Researcher: The target is a Tsi6 domain-containing protein: MDYRMLAECSDTAIKKIFQQINDEGSSEVLESIKQQMIFIRDNALEGKNPALALEAGRQFTYGILASREFASPKELELKEYIDKVSRVLDDD

The starting nanobody, numbered sequentially along its chain, is: EVQLVESGGGLVQAGGSLGLSCSASGLTVSIYSMGWYRQAPGKQREFVARIYSLGNTEYADTVKGRFTISRDNAKNTVYLQMNSLKPEDTAVYYCSSVDLYLKRYWGQGTLVTVSS

A model of the two together, with the target as the first chain:
Amino acid sequence: MDYRMLAECSDTAIKKIFQQINDEGSSEVLESIKQQMIFIRDNALEGKNPALALEAGRQFTYGILASREFASPKELELKEYIDKVSRVLDDD
Amino acid sequence: EVQLVESGGGLVQAGGSLGLSCSASGLTVSIYSMGWYRQAPGKQREFVARIYSLGNTEYADTVKGRFTISRDNAKNTVYLQMNSLKPEDTAVYYCSSVDLYLKRYWGQGTLVTVSS
């Protein structure tokens, strides 16, 4: 896993989520995705696989939330940043 | 410029307690993980405790249940409360954080001596 790239792309997604909140307001979905991106970034900065740092039986839900809830052009642009985090996180 | 300044070190008897502080400037303790490491003479620096930006914590097995890491975001300060101290806890204690470029920052350290 490329922990540097994971930390960088998750931090970028966090910044884009803050922009979305500032531009169009927050939601429970945006707050949940934001907290998940922060968790991923924090573990990546310490050289830890974020998927293994979750409590037993837990899974990331940000991908499902973004796919289900994002529809506007700005939201779909944000989803591209979130999707990059998934590609890096899922890469061996 | 990132600066981490530890304080609170000193001499304490075995079984005693001591609180350490780390004042940060040039970075925000609520945004990045903050941690404590220690180095005894002639040994490698070892991890002690970490607090992540979301507030979850992690401890080395050797200090779990005796040490507590916490932070005050308003003061931009991280703390290490050390209870039930043992002579093997004697070390220089360092505050640490890591940036997005994986550069790790260290304080100058504060000496903790636990006498039997």
């Amino acid at each position: 896993m490329d922990y540097r790239m994971l930390a960088e792309c998750s931090d970028t997604a966090i910044k884009k989520i803050f922009q979305q909140i500032n531009d169009e307001g927050s939601s429970e979905v945006l707050e949940s995705i934001k907290q998940q991106m922060i968790f991923i970034r924090d573990n990546a900065l310490e050289g830890k696989n974020p998927a293994l740092a979750l409590e037993a039986g837990r899974q990331f839900t940000y991908g499902i939330l973004a796919s289900r809830e994002f529809a506007s052009p700005k939201e779909l642009e944000l989803k591209e940043y979130i999707d990059k985090v998934s590609r890096v996180l899922d890469d061996d | 410029e990132v600066q981490l300044v530890e304080s609170g070190g000193g001499l304490v008897q075995a079984g005693g307690s001591l609180g350490l502080s780390c004042s940060a400037s040039g970075l925000t303790v609520s945004i990045y993980s903050m941690g404590w490491y220690r180095q005894a003479p002639g040994k490698q620096r070892e991890f002690v405790a970490r607090i992540y930006s979301l507030g979850n914590t992690e401890y080395a097995d050797t200090v779990k249940g005796r040490f507590t890491i916490s932070r005050d975001n308003a003061k931009n300060t991280v703390y290490l409360q050390m209870n039930s101290l043992k002579p093997e806890d004697t070390a220089v204690y360092y505050c640490s954080s890591v940036d997005l470029y994986l550069k790790r920052y260290w304080g100058q350290g504060t000496l903790v001596t636990v006498s039997s």

Modeller: All structures and binding outcomes here are computed rather than measured.

Researcher: The binder's Y52 rests against target D42 and hydrogen-bonds to target K48, while its S53 hydrogen-bonds to D42 through both backbone and side chain. Is there any predicted benefit from Y52A+S53V?

Modeller: None, it's a predicted liability, so the starting design stays. The mutant has no reliable placement on the target. Losing an aromatic ring and two hydroxyls probably matters, but the mutations can't be judged separately.

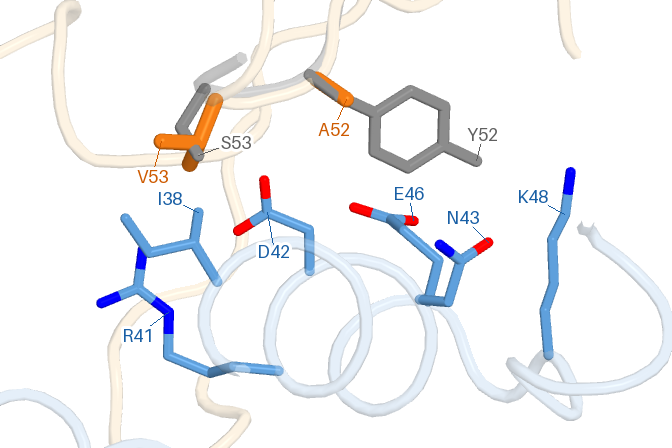
Y52A+S53V laid onto the earlier pose near target D42 and K48, with old side chains gray, new ones orange and target residues blue. Here and below, any dashes link polar atoms that lie close in one sampled model; some don't hold up in repeat predictions, and the text doesn't count them.

Researcher: In the binder's CDR3, V98 lies against target L45. Is the V98W mutant modelled as a tighter or a looser binder?

Modeller: Looser, so it is dropped. Its position on the target is uncertain, leaving no contacts to explain why. The large indole may be hard to accommodate in this version of the binder.

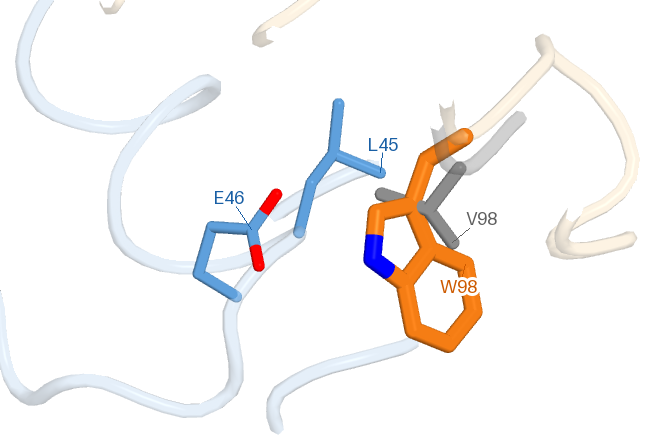
V98W laid onto the earlier pose, beside target L45 and E46.

Researcher: In CDR1, the binder's I31 backbone hydrogen-bonds to target R41, and its S33 to target E46. How does I31V+S33P stack up against the starting design?

Modeller: Far ahead in predicted binding, and both mutations are kept. V31 retains the backbone bond, P33 nestles against target D42 and E46, and binder Y32 gains contact with target R41. Proline may stiffen the loop in a shape that suits this helix, though its share of the gain isn't isolated.

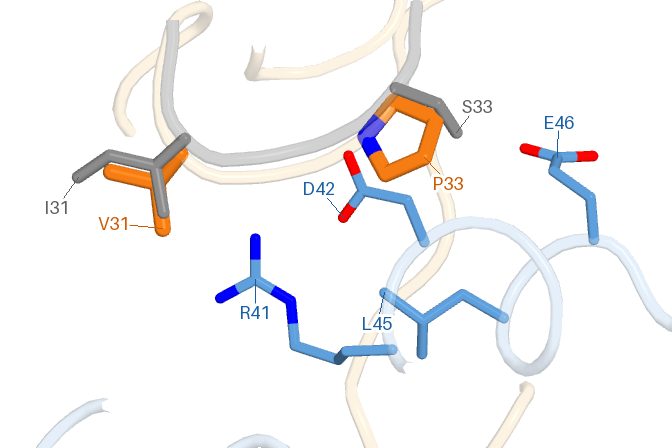
I31V+S33P with target R41, D42, L45 and E46.

Researcher: Binder Y52 still touches target D42 and hydrogen-bonds to target K48. Could Y52H cost some grip?

Modeller: Yes, the predicted grip loosens sharply, so tyrosine stays. Histidine keeps the D42 contact but loses the bond to K48, probably because it lacks the reach of tyrosine's hydroxyl.

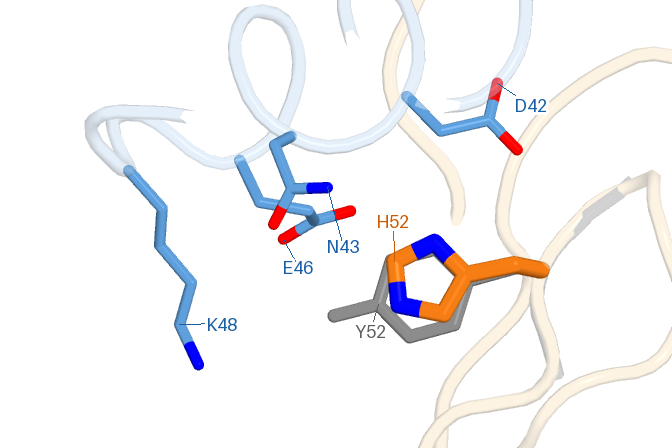
Y52H with target D42, N43, E46 and K48.

Researcher: Binder Y101 leans on target R4. What is the expected outcome of Y101W?

Modeller: Probably diminished binding, and it isn't kept. Tryptophan also leans on R4, so the contacts don't explain the loss.

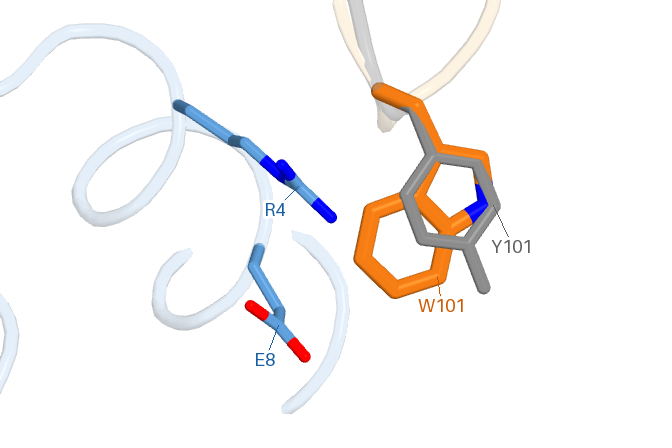
Y101W with target R4 and E8.

Researcher: Binder D99 only grazes target L45. Is binding preserved, improved or reduced following D99T?

Modeller: Improved, in the prediction, so T99 is carried forward. It too only grazes L45, but its neighbours' contacts change: V98 picks up target E46, Y101 picks up target E8, and L100 leaves target A7. Threonine may reshape the loop, or removing a negative charge may help near this acidic surface.

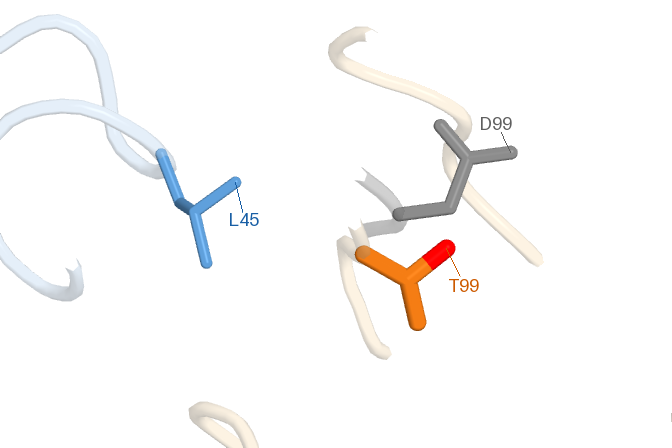
D99T beside target L45.

Researcher: Binder L54 sits against target Q35, I38 and F39. Does L54F bring any predicted benefit?

Modeller: None, it's a large predicted liability, and leucine stays. Phenylalanine keeps I38 and F39 but trades Q35 for target D42. The patch is largely hydrophobic, yet a flat, rigid ring apparently fits it less well than leucine.

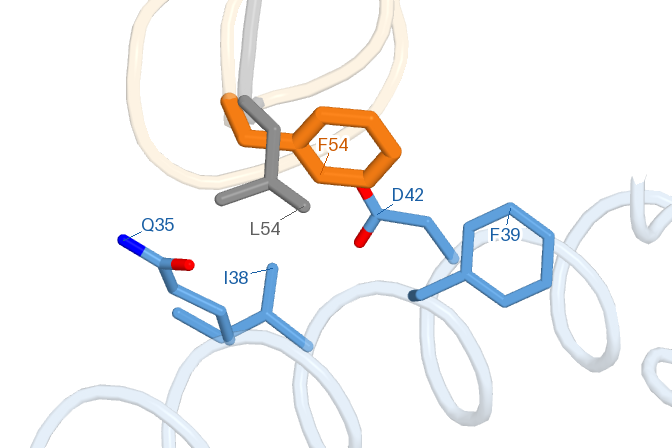
L54F with target Q35, I38, F39 and D42.

Researcher: The binder's L100 contacts target D11, and its Y101 contacts target R4 and E8. Relative to the best design so far, is L100D+Y101R tighter or looser?

Modeller: Looser, as modelled, so neither mutation is kept. Neither new residue holds a stable contact, and binder V98 loses target E46. Aspartate near D11 and arginine near R4 could each meet like-charge repulsion, but their effects aren't separated.

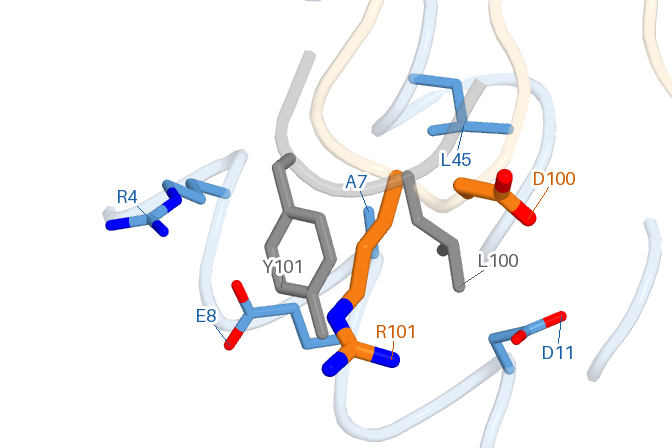
L100D+Y101R with target R4, E8 and D11.

Researcher: Binder P33 fits against target D42 and E46. How does P33H compare with the best design so far?

Modeller: Far behind in predicted binding, so proline remains. No dependable bound arrangement emerges. Histidine is bulkier and releases proline's backbone constraint, and either change could spoil a close fit.

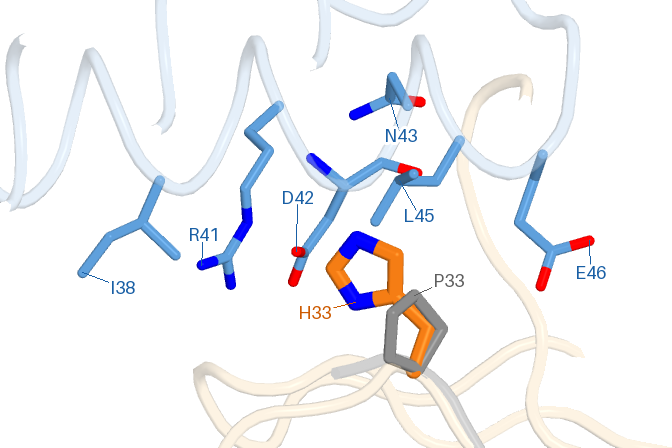
P33H laid onto the earlier pose, near target D42 and E46.

Researcher: Binder L102 touches target R4 and L45. Could L102K cost the binder some of its hold?

Modeller: Yes, the computed hold weakens, and the mutation is dropped. Lysine finds no lasting partner, and binder Y101 loses target R4 and E8, although binder L100 regains target A7. A positive charge is probably unwelcome between an arginine and a leucine.

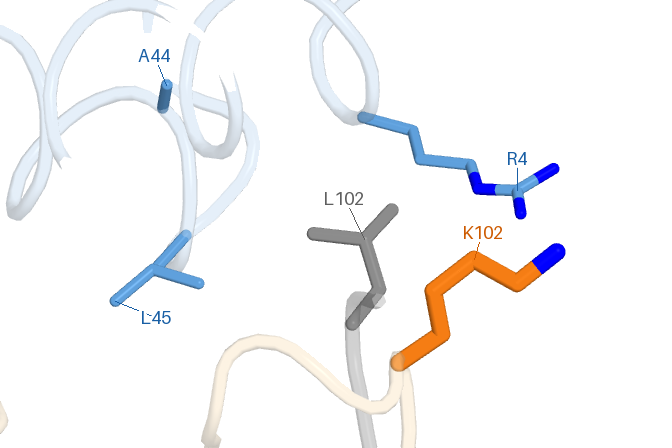
L102K with target R4, A44 and L45.

Researcher: Binder E58 forms a salt bridge with target K48. What should we expect from E58W?

Modeller: Weaker binding is expected, so glutamate stays. Tryptophan makes no consistent target contact. Binder P33 gains target L45, but that apparently doesn't repay the lost charge pair.

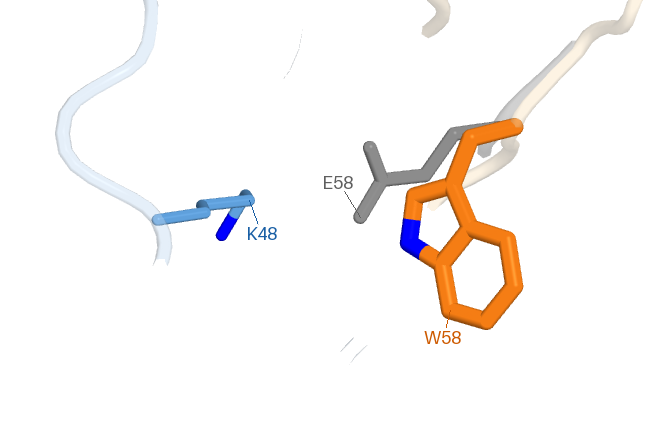
E58W beside target K48.

Researcher: Binder V98 now lies against both L45 and E46 of the target. On this background, does V98W preserve, improve or reduce binding?

Modeller: It improves predicted binding and is kept. W98 retains both contacts and hydrogen-bonds to E46. Binder Y32 gains a hydrogen bond to target D11, and the backbones of binder Y101 and L102 bond to target R4. Meanwhile, binder L100 stops packing against D11, and Y101 against R4 and target E8.

The same mutation is unfavorable in the starting design, so some combination of I31V, S33P and D99T presumably lets the loops accommodate the indole.

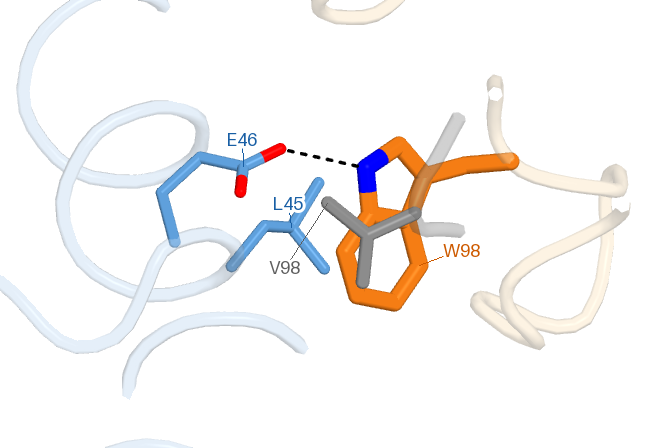
V98W with target L45 and E46.

Researcher: Binder S53 hydrogen-bonds to target R41 and D42, with a backbone bond to D42 as well. Is any benefit predicted from S53D?

Modeller: None, it's a severe predicted liability, and serine stays. The mutant can't be placed with confidence. Aspartate might pair with R41, but it would probably crowd and repel D42, to which serine can donate a hydrogen bond.

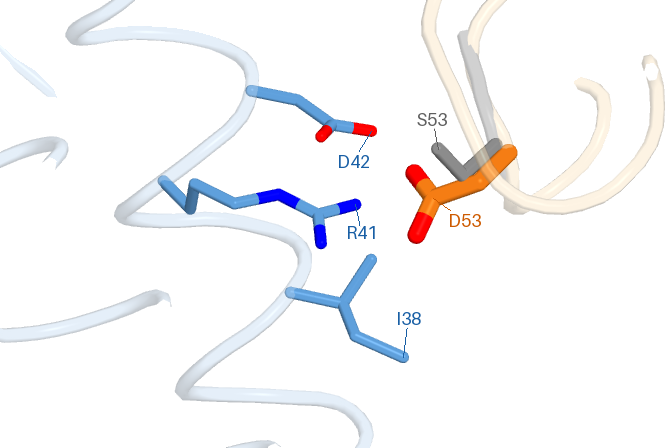
S53D laid onto the earlier pose, near target I38, R41 and D42.

Researcher: Binder P33 still rests on target D42 and E46. Is the P33D mutant tighter or looser than the best design so far?

Modeller: Much looser by prediction, so it is discarded. As with histidine, no convincing complex forms. Losing proline's shape may hurt both mutants, and aspartate also brings a negative charge toward two carboxylates.

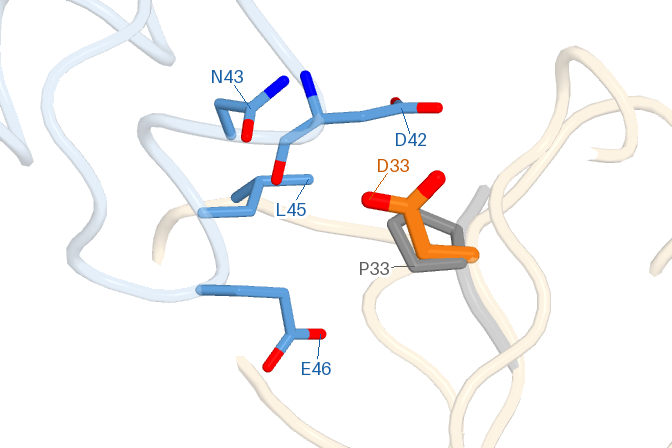
P33D laid onto the earlier pose, near target D42 and E46.

Researcher: Binder L100 now only brushes target D11 and K15. How does L100V stack up?

Modeller: Roughly level in predicted binding, so the design keeps leucine. Valine brushes the same residues, which suggests that this side chain now contributes little.

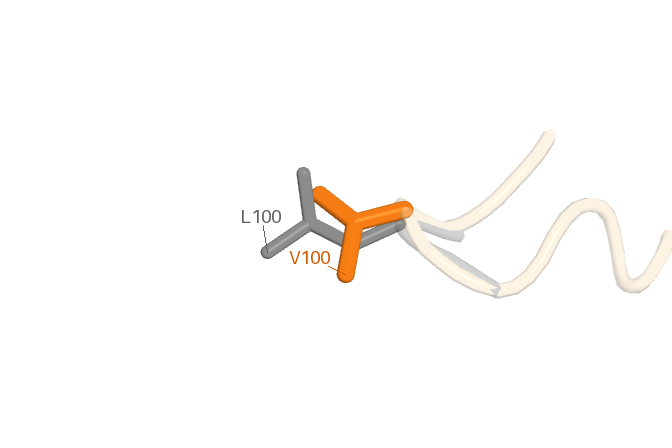
L100V, with no target residue close enough to be drawn.

Researcher: Binder R104 makes a salt bridge with target E46. Could R104N loosen the grip?

Modeller: Yes, the modelled grip loosens greatly, and arginine stays. The mutant has no well-defined position on the target. Asparagine is short and neutral, so the missing salt bridge is the likely cause.

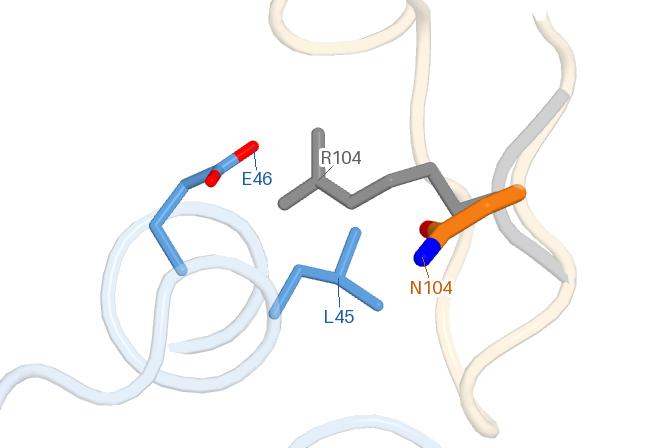
R104N laid onto the earlier pose, beside target L45 and E46.

Researcher: Binder L54 contacts target I38 and F39, while binder W98 covers target L45 and E46 and hydrogen-bonds to the latter. What is the expected outcome of L54Y+W98R?

Modeller: Probably much diminished binding, so neither is adopted. Y54 leaves I38, touches target F39 and D42, and hydrogen-bonds to target N43. R98 hardly reaches L45 or E46. The binder's hydrogen bonds to target D11 and R4 vanish, though its L100 gains contact with target A7 and D11. Either mutation could be responsible, and L54F already suggests that a ring fits poorly at 54.

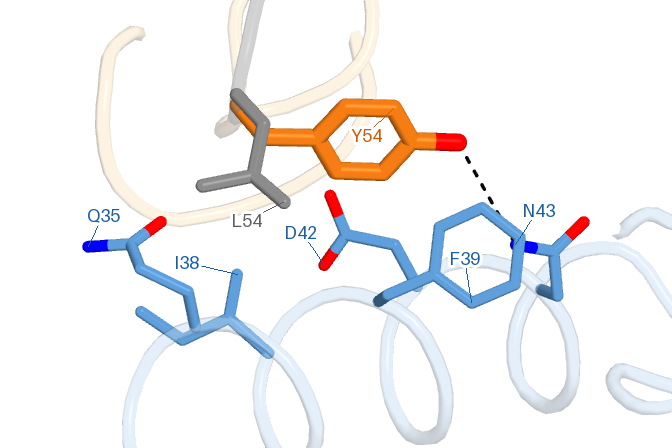
L54Y with target I38, F39, D42 and N43.

Researcher: Binder W98 has those same contacts, and the backbone of binder Y101 bonds to target R4. Is binding preserved, improved or reduced following W98V+Y101F?

Modeller: Predicted binding is reduced, and the pair is dropped. V98 touches target L45 and E46 without the hydrogen bond, and F101 lies against target R4 and E8. Some packing returns nearby, but the hydrogen bonds to target D11 and R4 are lost. This looks like V98W undone, although an effect of Y101F can't be excluded.

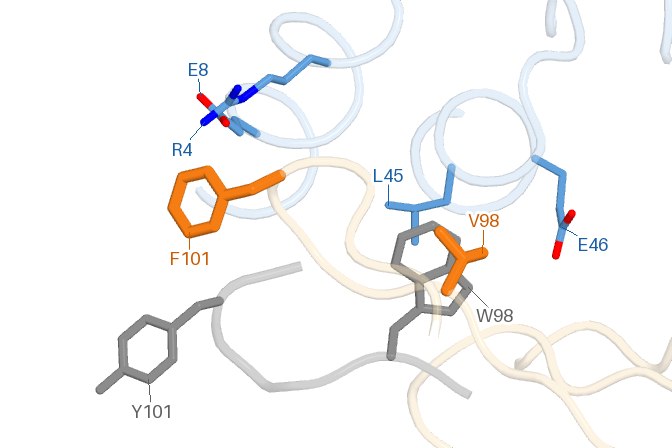
W98V+Y101F with target R4, E8, L45 and E46.

Researcher: Which design is best overall?

Modeller: The one carrying I31V+S33P+V98W+D99T, which has a confidently modelled interface and far better predicted binding than the start: EVQLVESGGGLVQAGGSLGLSCSASGLTVSVYPMGWYRQAPGKQREFVARIYSLGNTEYADTVKGRFTISRDNAKNTVYLQMNSLKPEDTAVYYCSSWTLYLKRYWGQGTLVTVSS

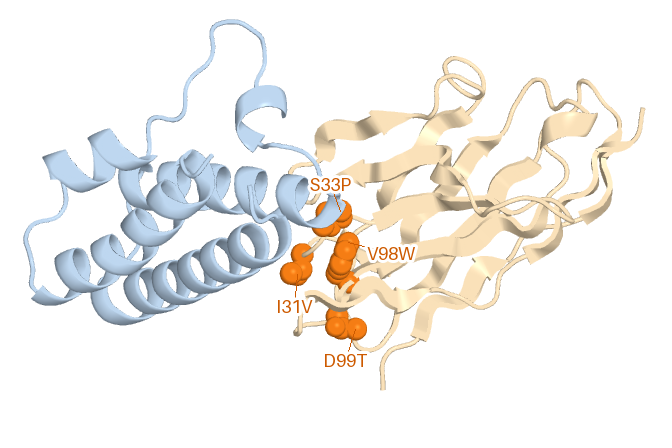
The whole final complex, with the target pale blue, the binder pale orange and the side chains that differ from the start as orange spheres.

Researcher: What does this target want from a binder?

Modeller: The predictions favor a close fit to the target's helix from I38 to E46, with partners for its acidic residues. Target E46 takes salt bridges from binder R50 and R104 and a hydrogen bond from binder W98. Target D42 takes hydrogen bonds from the binder's small S53 and packing from its Y52, while binder P33 rests on both acids. Leucine at binder position 54 suits target I38 and F39, and glutamate at 58 pairs with target K48.

In CDR3, they favor threonine over aspartate at 99, tyrosine at 101 and hydrophobic leucine at 102, while 100 tolerates valine. Tryptophan at 98 helps with V31, P33 and T99 in place, but not in the starting design.

They disfavor acids at binder positions 33 and 53, histidine at 33 or 52, aromatic rings at 54, lysine at 102, and giving up the salt bridges at 58 and 104.